# Substitutions in a minibinder against malonate decarboxylase holo-ACP synthase

The target is malonate decarboxylase holo-[acyl-carrier-protein] synthase from Rhodoblastus sp., possibly just one domain of it. The site combines an exposed strand, hydrophobic patches and loops rich in arginine.

Target sequence: MLKVKRCVTPKAKVFRRHDWVYLTDHWRQGLPKTLSRQSRKLLESWIARRRPLVVARRQEGDAPDMLRLGLATPGKQRICVSVSAYAVLLRRPAPLLLEVIENAAKVWPEAMRELTAMIARIAPDTRVYGSLAWQHFAAEPSYCYLRPDSDIDLLFTPQDSAKLGAWIDLLRDFERRWPAPRLDGEIALRNGDFMSWREFAARPRKILVKGAESISLRQIEDIDSLLAARAA

Starting 74-residue binder: HEFESLFYEDGGHLHLSNSSIRRLVRLLQNSGLSDRFKRRLRDDFDDDDDFDFDSDDSTRGIRRALERFEEQVR

All structures and outcomes here are computed, and none has been checked by experiment. Each binder mutant is compared with the reference, meaning the best design so far, and substitutions carry forward only when their mutant becomes the reference.

## D to G at position 52

With D to G at position 52, the mutant ranks level with the starting design. The helical aspartate forms salt bridges with target R17 and R57 and a backbone hydrogen bond with R78, while glycine holds no stable contact. Those interactions apparently bring little net benefit.

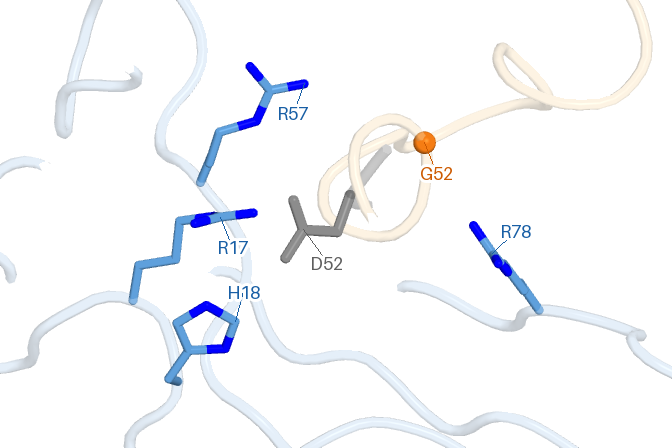
D to G at position 52, with the old side chain gray, the new residue orange, and target R17, H18, R57 and R78 blue. The close-ups each come from a single predicted structure, whose polar contacts are dashed; the description keeps to bonds found in a majority of the models.

## D to L at position 52

Predicted affinity increases with D to L at position 52, and this mutant becomes the reference. Leucine gives up the aspartate's contacts, but both it and binder F53 gain backbone hydrogen bonds to target R17. Since glycine also removes the charge, the gain may come from leucine's bulk or helix preference settling the local backbone.

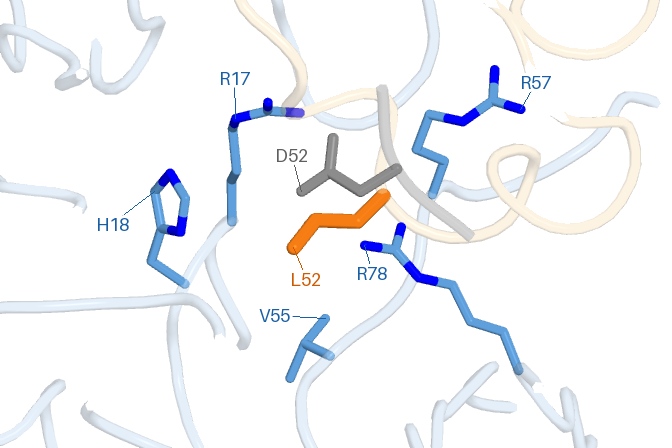
D to L at position 52, beside target R17, V55, R57 and R78.

## R to Y at position 60

R to Y at position 60 leaves the ranking essentially unchanged. Tyrosine removes a positive charge near target R182, but trades a backbone hydrogen bond with target E199 for a glancing contact. Binder F53 also loses its packing against target R57, so gains and losses may cancel.

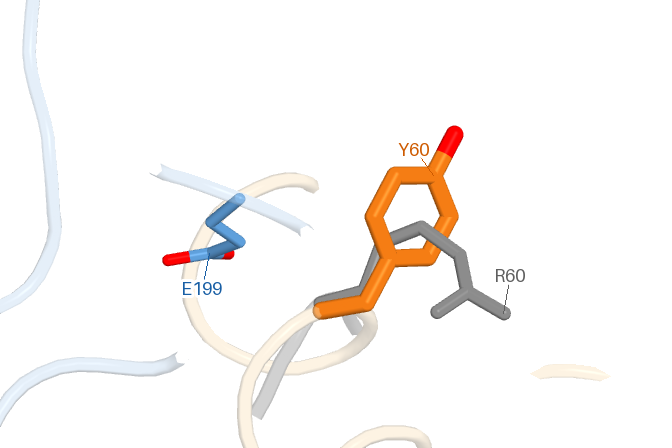
R to Y at position 60, near target E199.

## F to P at position 51

The mutant with F to P at position 51 ranks worse. Phenylalanine lies against target V54, A56, G70, R78 and C80, and pairs its backbone with that of target R57. The mutant cannot be placed reliably, but proline lacks both the aromatic ring and a backbone NH, and may distort this helix.

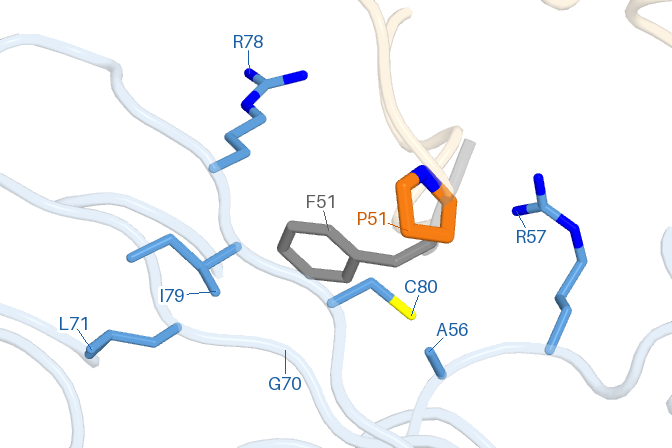
F to P at position 51, with target A56, R57, G70, R78 and C80.

## F to E at position 51

F to E at position 51 also scores below the reference. Glutamate still has a backbone hydrogen bond to target R57, touches C80 and adds a salt bridge with R68. The ring's other packing disappears, as does the bond from binder L52 to target R17. A new charge pair seems a poor exchange for broad nonpolar contact.

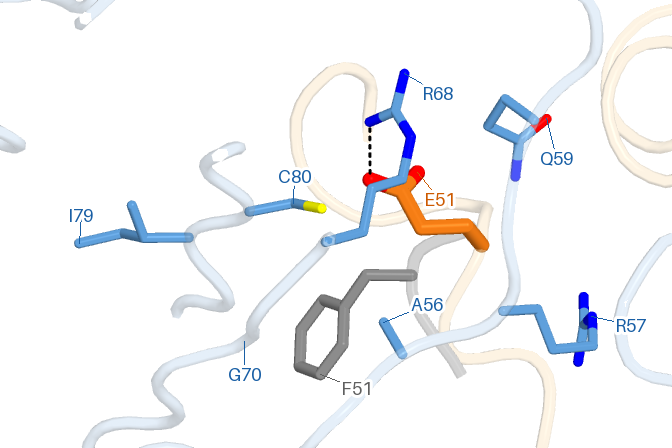
F to E at position 51, with target R57, R68 and C80.

## E to R at position 67 and E to M at position 70

Combining E to R at position 67 with E to M at position 70 decreases predicted affinity sharply. In the reference, binder E70 forms a salt bridge with target K206, which binder E67 only grazes. The mutant has no dependable binding geometry. Removing two acids and adding a positive charge near that lysine is plausibly unfavorable, though neither substitution can be blamed alone.

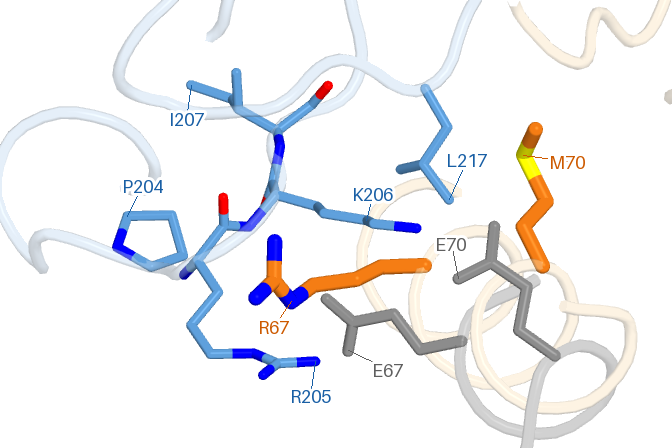
E to R at position 67 and E to M at position 70, overlaid on the reference pose near target K206, I207 and L217.

## D to S at position 50 and F to H at position 51

Together, D to S at position 50 and F to H at position 51 rank worse. Both original residues make backbone hydrogen bonds to target R57, and the mutant's placement is uncertain. A smaller, more polar ring may suit the phenylalanine's patch poorly, but the serine could also contribute.

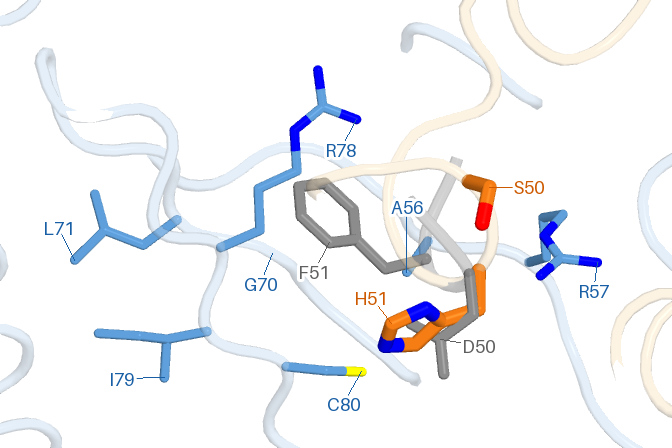
D to S at position 50 and F to H at position 51, overlaid on the reference pose near target A56, R57, R78 and C80.

## S to I at position 55

S to I at position 55 scores far below the reference. This loop serine only brushes target K210, and the mutant cannot be positioned with confidence, so contacts do not explain the drop. Perhaps the loop cannot accommodate a bulky, beta-branched side chain.

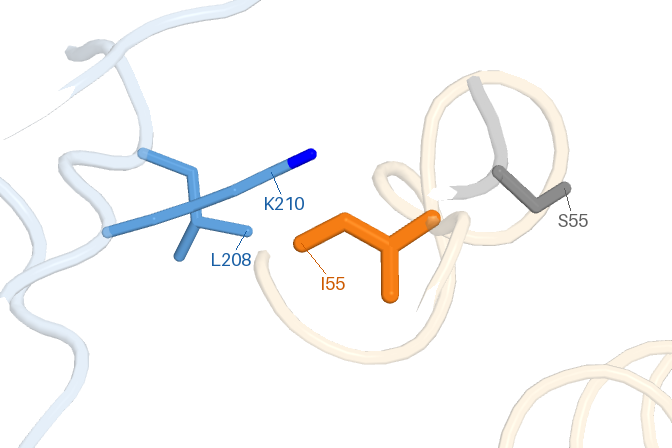
S to I at position 55, near target L208 and K210.

## D to Q at position 49

Predicted affinity holds steady with D to Q at position 49. A salt bridge with target R78 becomes a packing contact with the same residue, suggesting that this charge is dispensable.

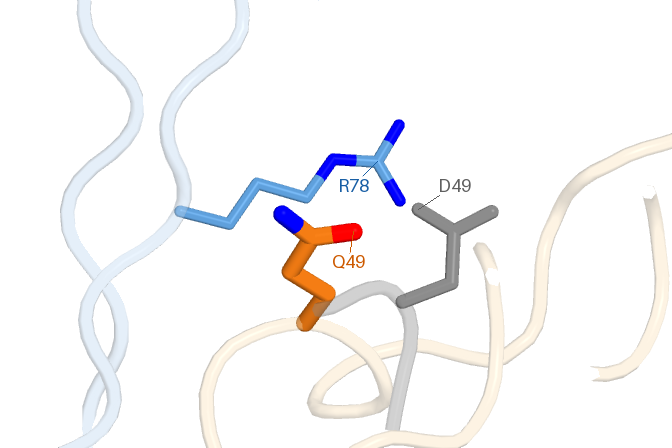
D to Q at position 49, beside target R78.

## L to I at position 16

L to I at position 16 makes no appreciable difference to the ranking. Side-chain packing against target I215 is lost, but the backbone pairing with it survives, and binder R60 gains a salt bridge with target E199. The backbone bond may be what matters most at this strand position.

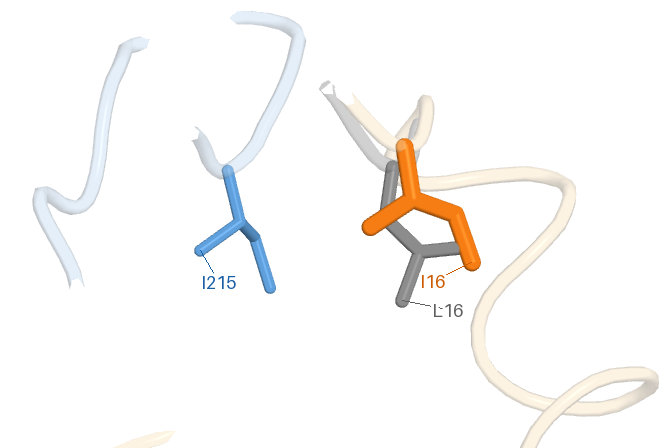
L to I at position 16, beside target I215.

## D to E at position 47 and L to M at position 66

The mutant carrying D to E at position 47 and L to M at position 66 ranks better and becomes the reference. Neither acid at 47 makes a lasting target contact. Leucine 66 rests on target L217, whereas the longer, flexible methionine reaches I215 too, and binder E67 regains contact with L217. Fuller hydrophobic coverage is a plausible cause, although neither substitution is tested alone.

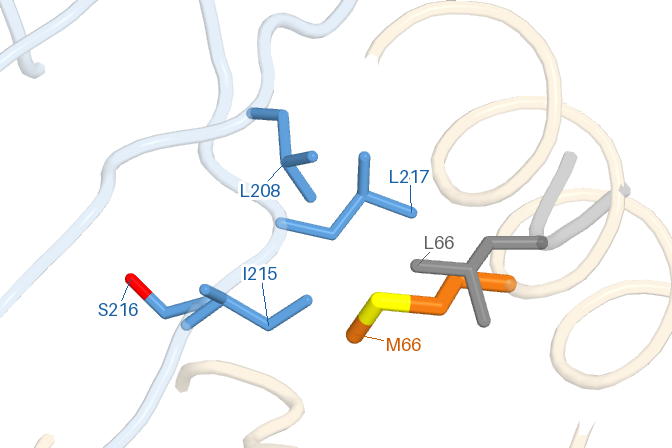
L to M at position 66, with target L208, I215 and L217.

## F to Y at position 51 and E to D at position 70

F to Y at position 51 plus E to D at position 70 scores on a par with the reference. Tyrosine retains the phenylalanine's contacts except target V54. Aspartate keeps the salt bridge with target K206 and touches L217. Preserving the ring and the charge appears sufficient.

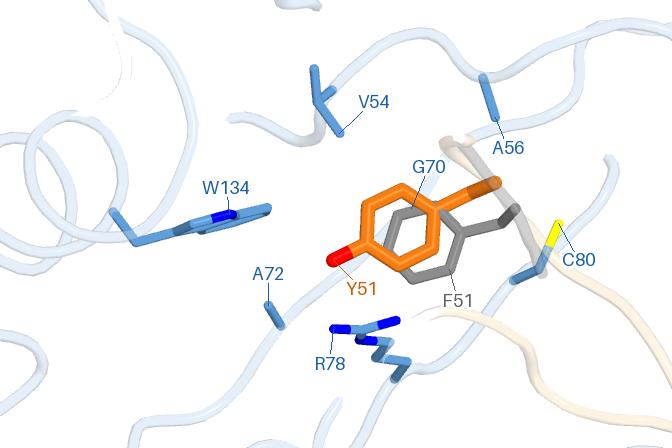
F to Y at position 51, with target V54, A56, G70, R78 and C80.

## D to S at position 56

D to S at position 56 increases predicted affinity, giving a new reference. Aspartate forms salt bridges with target R182 and R198 but sits close to the negative D184. Serine instead hydrogen bonds to target R182 and D184, while binder D57 picks up a salt bridge with R182. Binder D54 also gains a backbone hydrogen bond to target Y129. A neutral hydroxyl probably suits this mixed-charge patch by relieving repulsion.

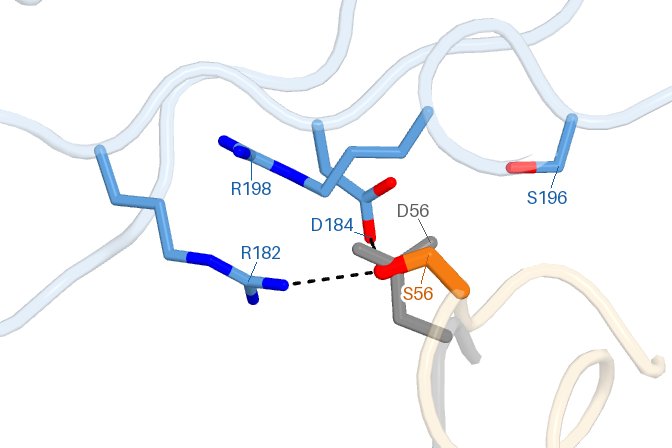
D to S at position 56, among target R182, D184, S196 and R198.

## V to Q at position 73

With V to Q at position 73, the mutant scores above the reference and replaces it. Neither residue touches the target consistently, so contacts offer no explanation. Glutamine may simply suit the end of the helix better.

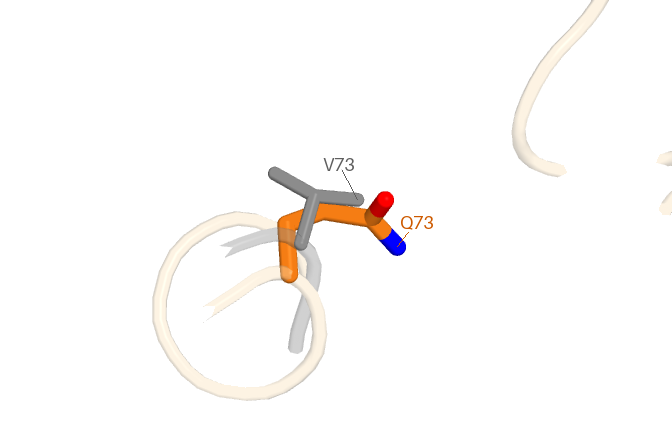
V to Q at position 73, with no target residue close enough to show.

## L to P at position 14 and F to H at position 53

Predicted affinity decreases steeply when L to P at position 14 accompanies F to H at position 53. Proline keeps the backbone pairing with target L217. Phenylalanine packs against target R57, L208, K210 and I215 and makes backbone hydrogen bonds to R17 and K210, while histidine contacts only target Y129. Binder Y8, L16 and N18 lose contacts too, although H13 gains one. Losing the hydrophobic ring may be costly, but its effect is not isolated.

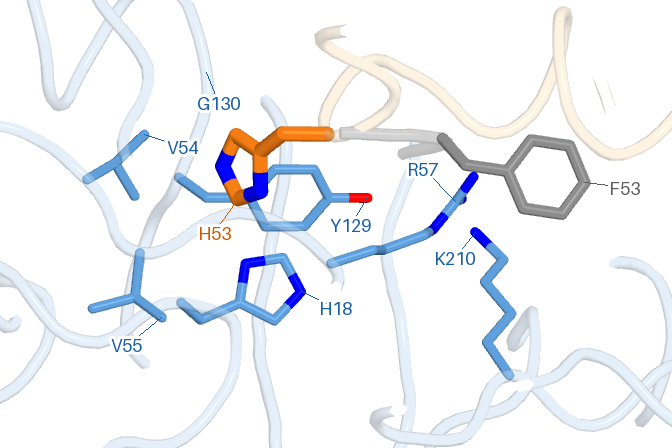
F to H at position 53, with target R57, Y129 and K210.

## H to I at position 13 and L to P at position 14

H to I at position 13 with L to P at position 14 ranks worse. Isoleucine keeps the histidine's contact with target R218 but not D222, and proline again pairs with target L217. Binder Y8 loses its hydrogen bond to target S214, and binder E70 its contact with L217. Proline may strain the strand in both mutants that carry it, though it never appears alone.

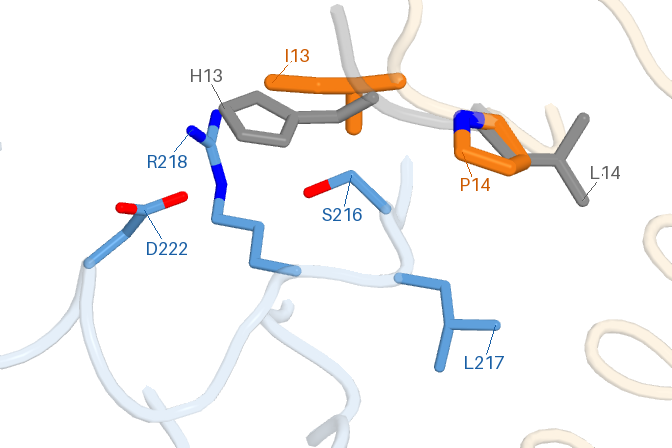
H to I at position 13 and L to P at position 14, beside target S216, L217, R218 and D222.

## D to I at position 54

D to I at position 54 scores below the reference. Aspartate forms a salt bridge with target R78, plus packing and a backbone hydrogen bond with Y129. Isoleucine makes only a backbone hydrogen bond to target K210, and binder L52 and F53 lose contacts with target R78 and R17, respectively. The acid probably helps hold this loop in place.

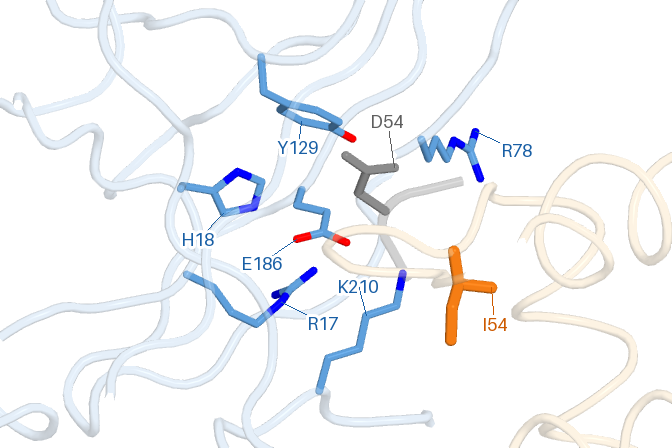
D to I at position 54, with target R17, R78, Y129 and K210.

## The resulting design

The best design overall ranks far better than the start and has a confidently predicted interface. It carries D to E at position 47, D to L at position 52, D to S at position 56, L to M at position 66 and V to Q at position 73.

Final sequence: HEFESLFYEDGGHLHLSNSSIRRLVRLLQNSGLSDRFKRRLRDDFDEDDDFLFDSSDSTRGIRRAMERFEEQQR

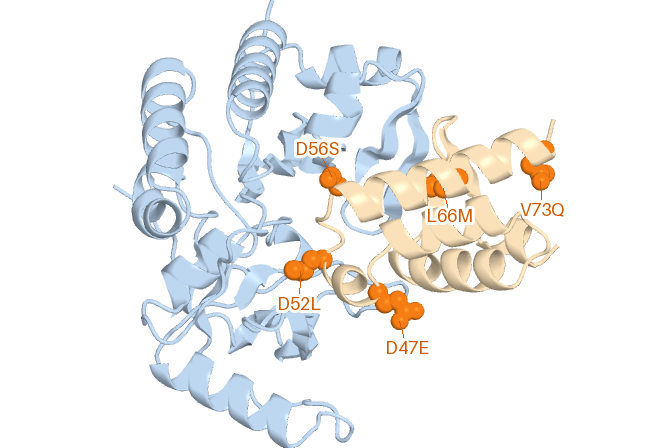
The final complex, with the target pale blue, the binder pale orange and the substituted side chains as orange spheres.

## What this target wants from a binder

The predictions favor a binder strand whose positions 14 and 16 pair with target L217 and I215, with either leucine or isoleucine at 16. They also favor a hydrophobic cluster: a large aromatic at 51, leucine at 52 and, on less direct evidence, phenylalanine at 53. In the final model, binder L52 rests against target V54, A56 and R78.

Further along the binder, the preferred pattern is aspartate at 54, serines at 55 and 56, and glutamine at 73. Paired substitutions also support methionine at 66, covering target I215 and L217, and an acid at 70, facing target K206.

The predictions disfavor proline or glutamate at 51, isoleucine at 54 or 55, and losing both acids at 67 and 70. Proline at 14 and histidine at 51 or 53 are suspect as well. Above all, avoid assuming that every target arginine needs an acidic partner: at binder positions 52 and 56, suitable neutral residues rank better than salt-bridging aspartates.